# Substitutions in a minibinder against an LprI family protein

The binder covers a mostly helical surface, bordered by loops, on a lysozyme inhibitor LprI family protein from Gammaproteobacteria. This patch mixes small and hydrophobic side chains with charged ones.

Target sequence: MNVKFWVFLTVFLSFNAFPGADLDDPCLAKNGGATAGYLCVDKKIKLTDIELNGSYKGAINRILVEAPDLEESFREAQRAWLKFKDSECEFIGSSLTSSPWTGVQIEECKLQMMKERIKYFNKVFVG

Starting binder, 82 residues: SEDEEEFARLARALDAAEESSLSPEEALAKLAVHFGLPDALDRIFYPYARKMNRSDDPSRVFREALSEARRALRRLRRRARR

Folding the sequences together gives this model.
């Protein structure tokens, strides 16, 4: 009985018992620590970056129709904004007590700035 | 005993993550979410998760993380013995 139960339990504890990678959402982890917290925010950033790039390309296309001479200055503003986002969020995170969760707070700052930038792109150049 | 069972479980999880067909990010998520990482290993994996995100070769970075985690696990096992 106990030997059969032990073998049976060992088989069920196999790492490969779980189907598919998409079943493990780091945002739903209860005890995932700072690693899961970072993976969760990073997942949100990657999704938001797709939307940011899409809204940026839409804004560029409108500029090319309406004011093509302004294309390069708009691209330069975006490059400057990316540097600002990284620097500002690093400062905010560095102003906190050192811990693994400080890094998650830095990434949350970046996520929020990206969301606001998308709103700006969508509103500034509505055709 | 209980500590040794936990250490053995963690060692098997690290081996399974390395041998899996999952991407490095997916394998790390499964380690952190499905199996759970004790504080000692979480502190190791967290900086590597960030480094993988910036790397052109995330698999190499993940293998480095696994190597460090295995070394840390061996140290914990030695400290737990009396």
């Amino acid at each position: 009985m106990n030997v059969k139960f032990w073998v049976f339990l060992t088989v069920f504890l196999s790492f490969n018992a779980f189907p598919g990678a998409d079943l493990d959402d780091p945002c739903l982890a209860k005890n995932g620590g700072a690693t899961a917290g970072y993976l969760c925010v990073d997942k949100k950033i990657k999704l938001t970056d797709i939307e940011l790039n899409g809204s940026y390309k839409g804004a560029i296309n409108r500029i090319l129709v309406e004011a093509p001479d302004l294309e390069e200055s708009f691209r330069e503003a975006q490059r400057a904004w990316l540097k600002f986002k990284d620097s500002e969020c690093e400062f905010i995170g560095s102003s906190l007590t050192s811990s693994p969760w400080t890094g998650v707070q830095i990434e949350e700052c970046k996520l929020q700035m990206m969301k606001e930038r998308i709103k700006y792109f969508n509103k500034v150049f509505v055709g | 005993s209980e500590d040794e069972e936990e250490f053995a479980r963690l060692a098997r999880a690290l081996d399974a993550a390395e041998e899996s067909s999952l991407s490095p990010e997916e394998a790390l998520a499964k380690l952190a979410v499905h199996f759970g990482l004790p504080d000692a290993l979480d502190r190791i994996f967290y900086p590597y998760a960030r480094k993988m995100n910036r790397s052109d070769d995330p698999s190499r970075v993940f293998r480095e993380a696994l190597s460090e985690a295995r070394r840390a696990l061996r140290r914990l096992r030695r400290r737990a013995r009396r």

The binder meets the target mainly through its second and third helices. All structures and binding effects here are computed, and however plausible, none has been measured. Each trial alters the parent, meaning the best design so far, and substituted residues always belong to the binder.

Trial 1. Tyrosine 46 to valine replaces a third-helix residue that lies against target Ala34, Thr35, Tyr38 and Pro100, with hydrogen bonds to Thr35 and the Pro100 backbone. The variant ranks far worse and is dropped. No reliable pose emerges; in this parent, the ring probably supplies support that nothing else replaces.

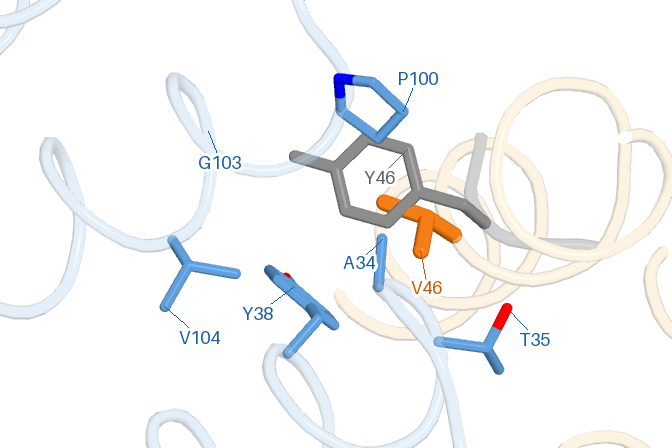
Tyrosine 46 to valine, with the old side chain gray, the new one orange, and target residues including Thr35, Tyr38 and Pro100 blue. Each close-up shows one of several predicted models, with close polar atoms joined by dashes; some don't hold up in repeat predictions, and the text doesn't count them.

Trial 2. Serine 20 to histidine changes a loop residue with no steady target contact. The design is predicted to bind better and becomes the parent. His20 makes no lasting contact either, so the benefit may be indirect. Binder Leu37 gains a backbone hydrogen bond with target Asn31, and binder Phe45 settles against target Thr35 as binder Ala32 leaves it.

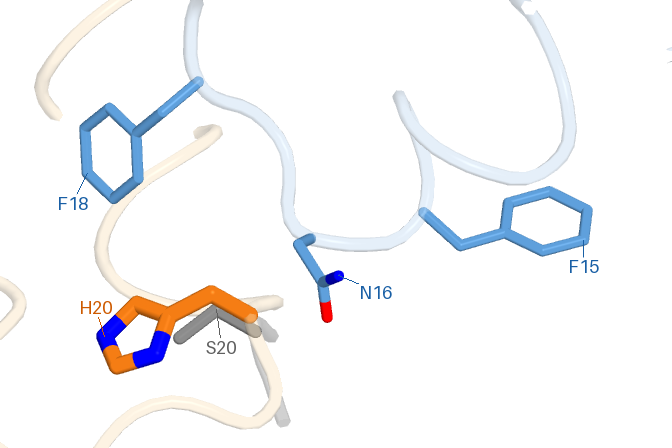
Serine 20 to histidine, with target Phe15, Asn16 and Phe18.

Trial 3. Glutamate 26 to aspartate, arginine 43 to asparagine and tyrosine 46 to valine come together. Of the old residues, only Tyr46 holds the target, around Thr35, Tyr38 and Pro100. Computed binding goes up, and all three are carried forward. Asn43 hydrogen-bonds to target Ser99 and rests on Pro100, Val46 touches target Ala34 and Tyr38, and binder Arg50 gains a salt bridge with target Glu90. Asparagine may take over the ring's hold on that target loop, making valine acceptable, though no substitution can be credited alone.

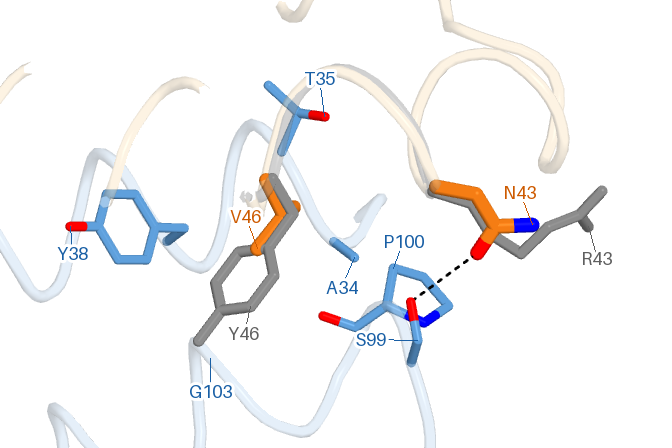
Tyrosine 46 to valine and arginine 43 to asparagine, with target Ala34, Tyr38, Ser99 and Pro100.

Trial 4. Aspartate 42 to serine shortens a residue that hydrogen-bonds to target Thr35 and the backbone of Ala34 and Thr35, while touching Pro100. The result scores far below the parent and cannot be placed with confidence. Serine probably lacks the reach and the paired oxygens that let a carboxylate accept these bonds.

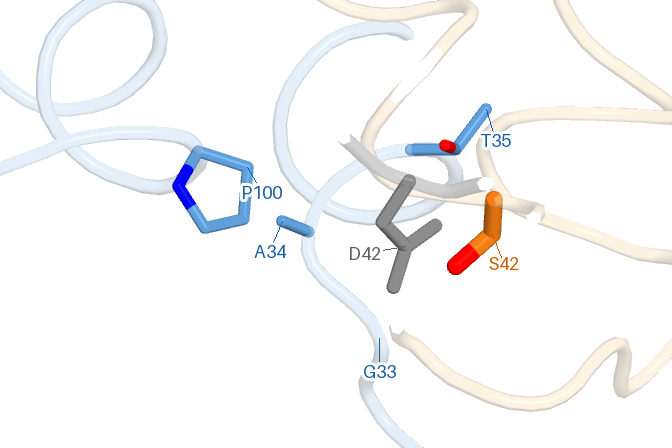
Aspartate 42 to serine, with target Ala34, Thr35 and Pro100.

Trial 5. Alanine 13 to valine enlarges a first-helix residue that has no regular partner on the target. It ranks about the same, so the parent stays. Val13 reaches target Val11 and binder Val33 meets target Pro26, but these hydrophobic contacts apparently add little.

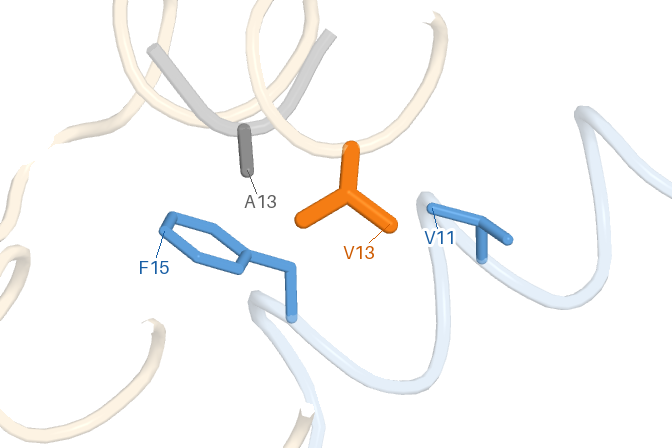
Alanine 13 to valine, with target Val11 and Phe15.

Trial 6. This trial combines histidine 34 to valine, phenylalanine 35 to methionine and alanine 49 to tryptophan. His34 touches target Asp24, Phe35 has no steady contact, and Ala49 sits against target Tyr38. Computed binding goes down sharply, leaving no dependable pose. Tryptophan may be too bulky beside Tyr38, although the other substitutions could also be responsible.

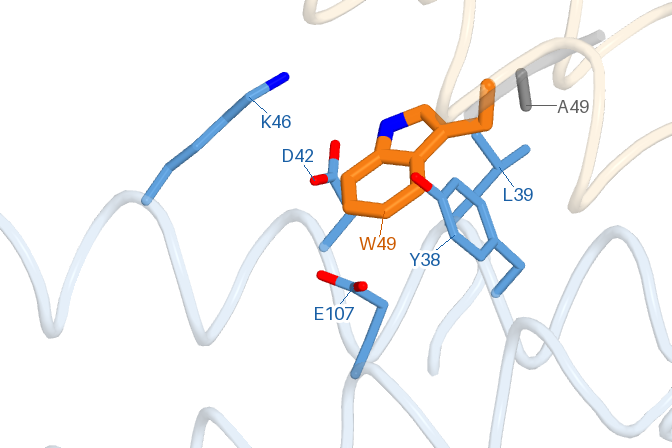
Alanine 49 to tryptophan, with target Tyr38, Leu39 and Asp42.

Trial 7. Glutamate 25 to arginine joins two reversions, asparagine 43 to arginine and valine 46 to tyrosine. In the parent, Glu25 has no stable contact, Asn43 holds target Ser99 and Pro100, and Val46 meets target Ala34 and Tyr38. The variant ranks lower. Tyr46 regains its broad contacts, but Arg43 lets go of the target loop. Arg25 forms a salt bridge with target Asp42 while approaching the positive target Lys46. Either that repulsion or the loss of Asn43 could outweigh the gains.

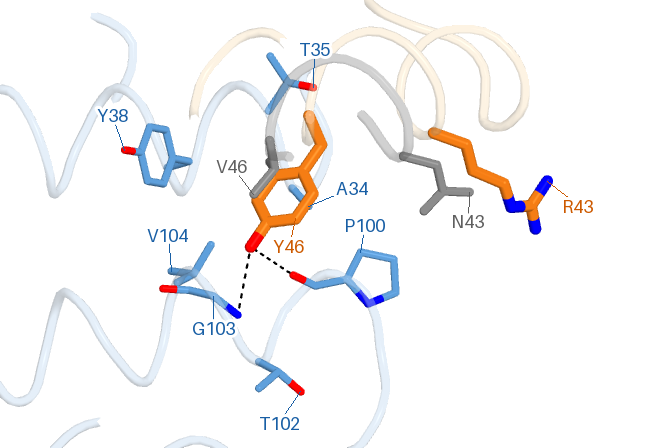
Valine 46 to tyrosine and asparagine 43 to arginine, with target Thr35, Tyr38, Pro100 and Gly103.

Trial 8. The substitutions are alanine 16 to proline, glutamate 25 to lysine and aspartate 42 to glutamate. Only the aspartate engages the target consistently, at Ala34, Thr35 and Pro100. The design is predicted to bind far worse, and its pose is uncertain. Glutamate may overshoot the hydrogen-bonding site and proline may disrupt the first helix, but the effects cannot be separated.

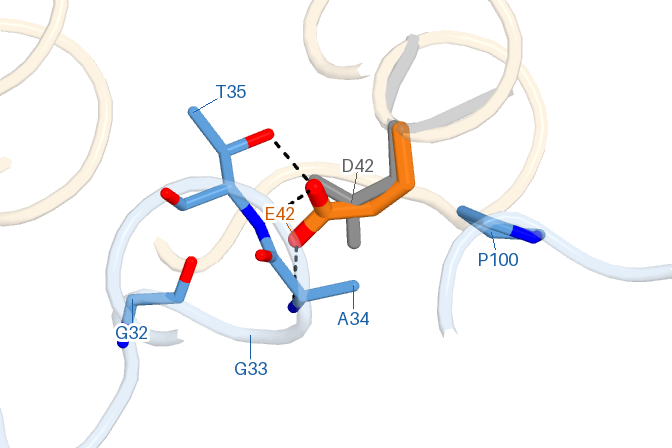
Aspartate 42 to glutamate, with target Gly33, Ala34, Thr35 and Pro100.

Trial 9. Leucine 28 to aspartate changes a second-helix residue nestled against target Thr35 and Leu39. It ranks far lower, with no convincing placement. The likely cost is trading hydrophobic packing for a charge that is unfavorable to bury.

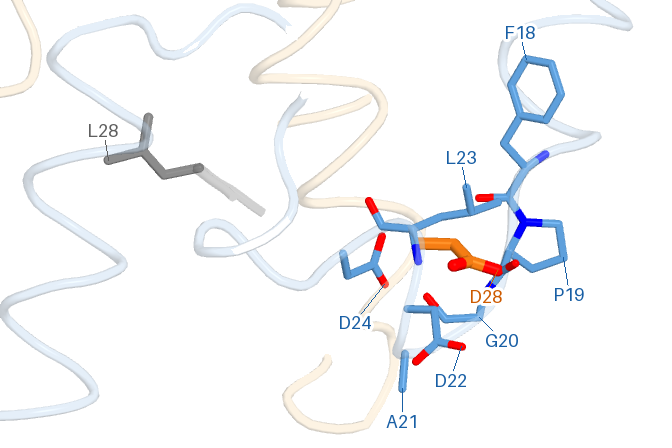
Leucine 28 to aspartate, with the target stretch from Phe18 to Asp24.

Trial 10. Alanine 16 to proline, glutamate 25 to alanine and phenylalanine 35 to leucine all alter residues without steady target contacts. The variant scores far below the parent. The new residues make none either, but the pose shifts: binder Leu28 loses target Thr35, and binder Ala32 loses target Ala36. A disturbed binder fold is one possibility, since proline cannot donate a helical hydrogen bond.

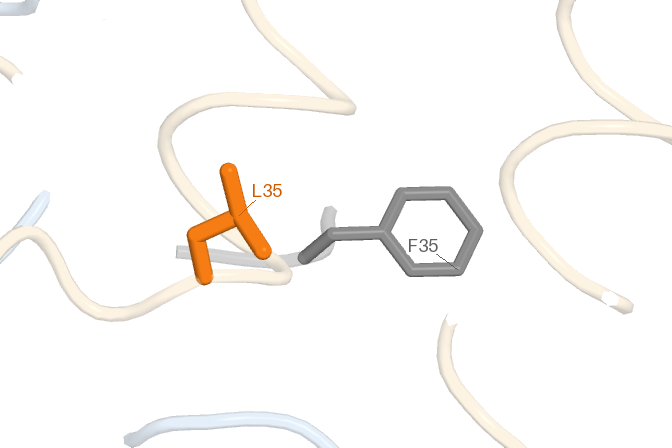
Phenylalanine 35 to leucine, with no target residue near enough to draw.

Trial 11. Arginine 12 to tyrosine replaces a first-helix residue with no lasting hold on the target. Computed binding goes down steeply. No trustworthy pose results, and the contacts do not explain the loss.

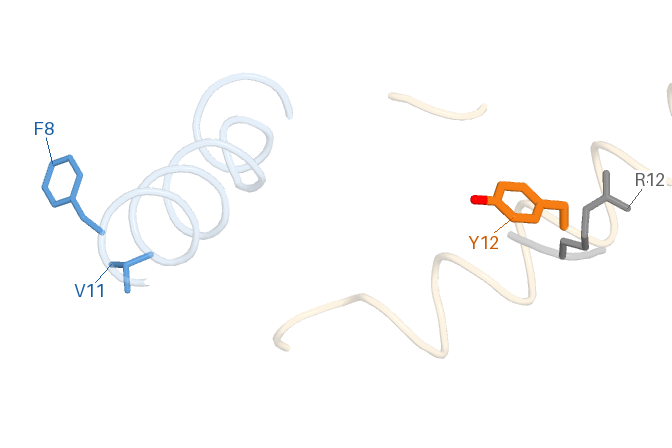
Arginine 12 to tyrosine, with target Phe8 and Val11.

Trial 12. Glutamate 25 to aspartate shortens a side chain that lacks a steady partner, keeping its charge. The design ranks far worse. Asp25 finds no partner either, yet the binder shifts. Its Lys30 loses a salt bridge with target Asp24, its Asp26 approaches that same negative residue, and its Leu37 leaves target Thr35. These changes may account for the drop, though why the shift happens is unclear.

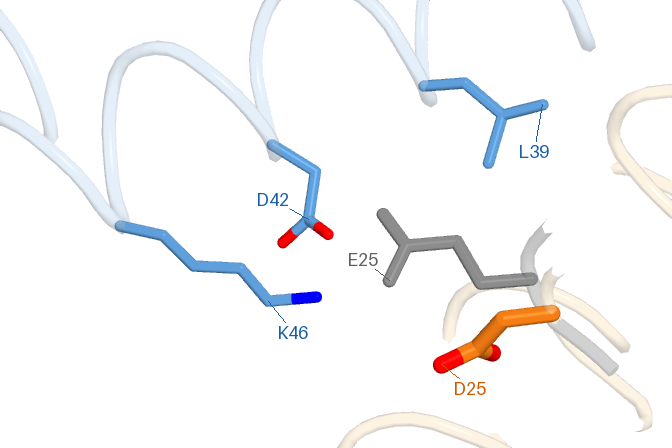
Glutamate 25 to aspartate, with target Leu39, Asp42 and Lys46.

Trial 13. Arginine 9 to glutamate is paired with glutamate 25 to leucine; neither old residue contacts the target consistently. Computed binding is essentially unchanged, and the parent stays. Glu9 lies against target Val7 and Val11, while Leu25 grazes target Leu39, Asp42 and Lys46. Binder Arg50 adds packing with target Ile106 and a salt bridge with Glu107, so extra contacts need not mean a higher rank.

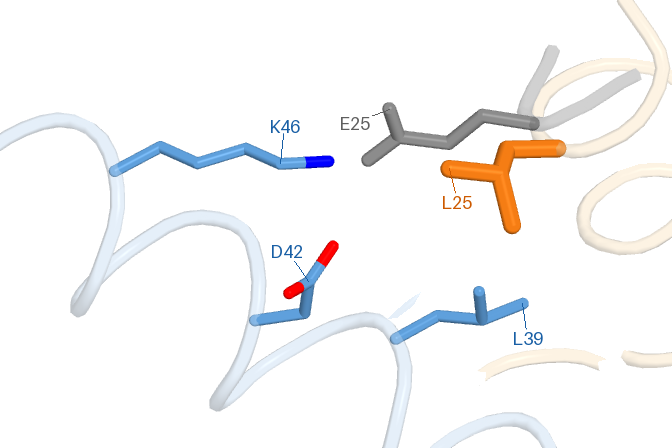
Glutamate 25 to leucine, with target Leu39, Asp42 and Lys46.

Trial 14. Alanine 13 to isoleucine, asparagine 43 to aspartate and arginine 50 to lysine are tried together. Ala13 has no regular contact, and Asn43 holds target Ser99 and Pro100. Arg50 rests on target Tyr38 and pairs with Glu90, close to Lys110. The variant is predicted to bind far worse and has no reliable pose. A new charge beside the target loop, or lysine's shorter reach, could contribute.

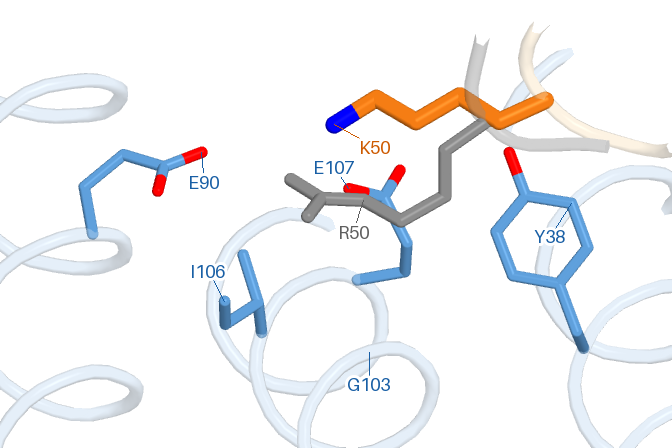
Arginine 50 to lysine, with target Tyr38, Glu90 and Glu107.

Trial 15. Aspartate 42 to histidine exchanges the carboxylate bonded to target Ala34 and Thr35 for a ring. It scores far below the parent, with no settled placement. As with serine and glutamate, the result suggests that this site needs aspartate's particular size and charge.

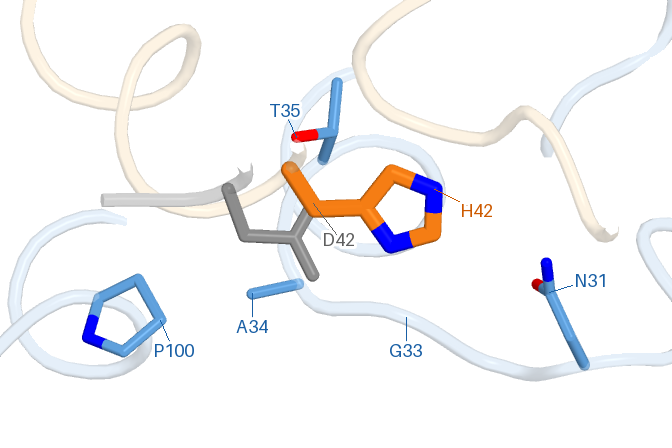
Aspartate 42 to histidine, with target Gly33, Ala34, Thr35 and Pro100.

Trial 16. Glutamate 25 to leucine is combined with glycine 36 to proline. Glu25 has no steady partner, and Gly36, in a loop, only brushes target Asn31. The design ranks higher and becomes the parent. Leu25 skims target Leu39, Asp42 and Lys46, and Pro36 makes no lasting contact, but binder Lys30 and Val33 gain packing on target Phe15 and Pro26, respectively. Proline may stiffen the loop in a useful shape. Leu25 brings no gain alongside Glu9 in trial 13, which hints at a role for proline without isolating it.

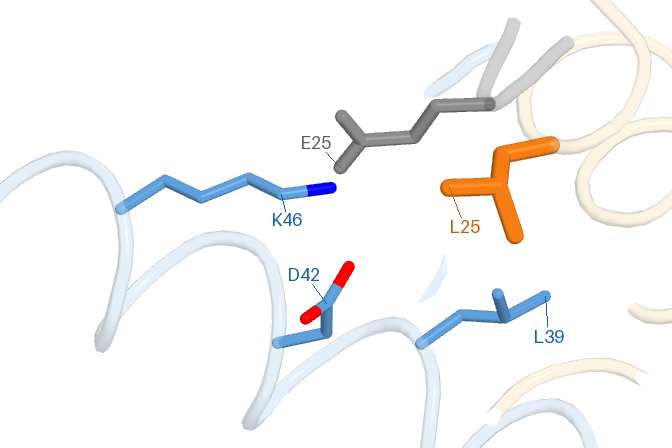
Glutamate 25 to leucine, shown beside target Leu39, Asp42 and Lys46.

Trial 17. Leucine 14 to isoleucine and arginine 77 to methionine alter the first and fourth helices, at positions without steady target contacts. The variant ranks about level with the parent and is not kept. The pose shifts, but neither new residue engages the target.

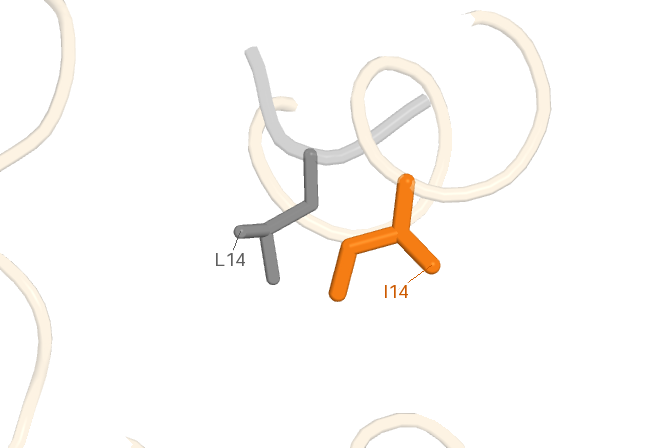
Leucine 14 to isoleucine, with no target residue close enough to show.

The best design comes from trial 16 and ranks far better than the start, with a confidently predicted interface. It carries His20, Leu25, Asp26, Pro36, Asn43 and Val46.

Final sequence: SEDEEEFARLARALDAAEEHSLSPLDALAKLAVHFPLPDALDNIFVPYARKMNRSDDPSRVFREALSEARRALRRLRRRARR

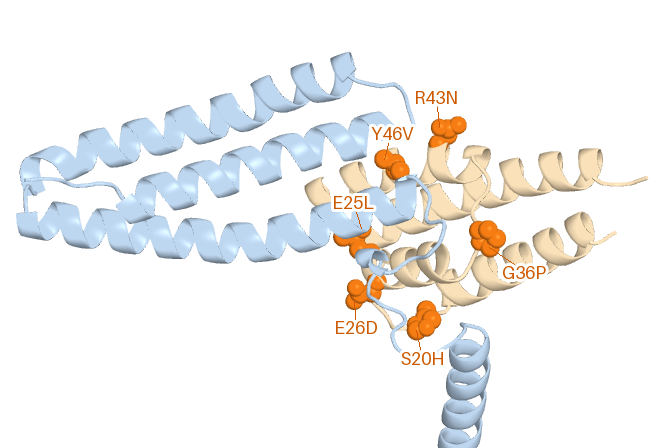
The final complex, with the target pale blue, the binder pale orange, and side chains that differ from the start as orange spheres.

The predictions favor a binder built around target Thr35. Aspartate at binder position 42 supplies hydrogen bonds there, while hydrophobic Leu28, Ala32, Leu37 and Phe45 of the binder surround it. Asparagine at 43 suits target Ser99 and Pro100, and valine at 46 is favored only in designs that include it. Target Tyr38 is covered by binder Val46, a small Ala49, a hydrogen-bonding Asn53 and Arg50, which also pairs with target Glu90. Farther out, binder His20 and Lys30 meet target Phe15 in the final model, and leucine at 25 is favored together with proline at 36.

The predictions argue against replacing binder Asp42, putting aspartate at 25 or 28, or placing tyrosine at 12. With less certainty, they also disfavor proline in the first helix, a bulky residue at 49, and aspartate at 43 with lysine at 50. A position without target contacts is not necessarily free to change.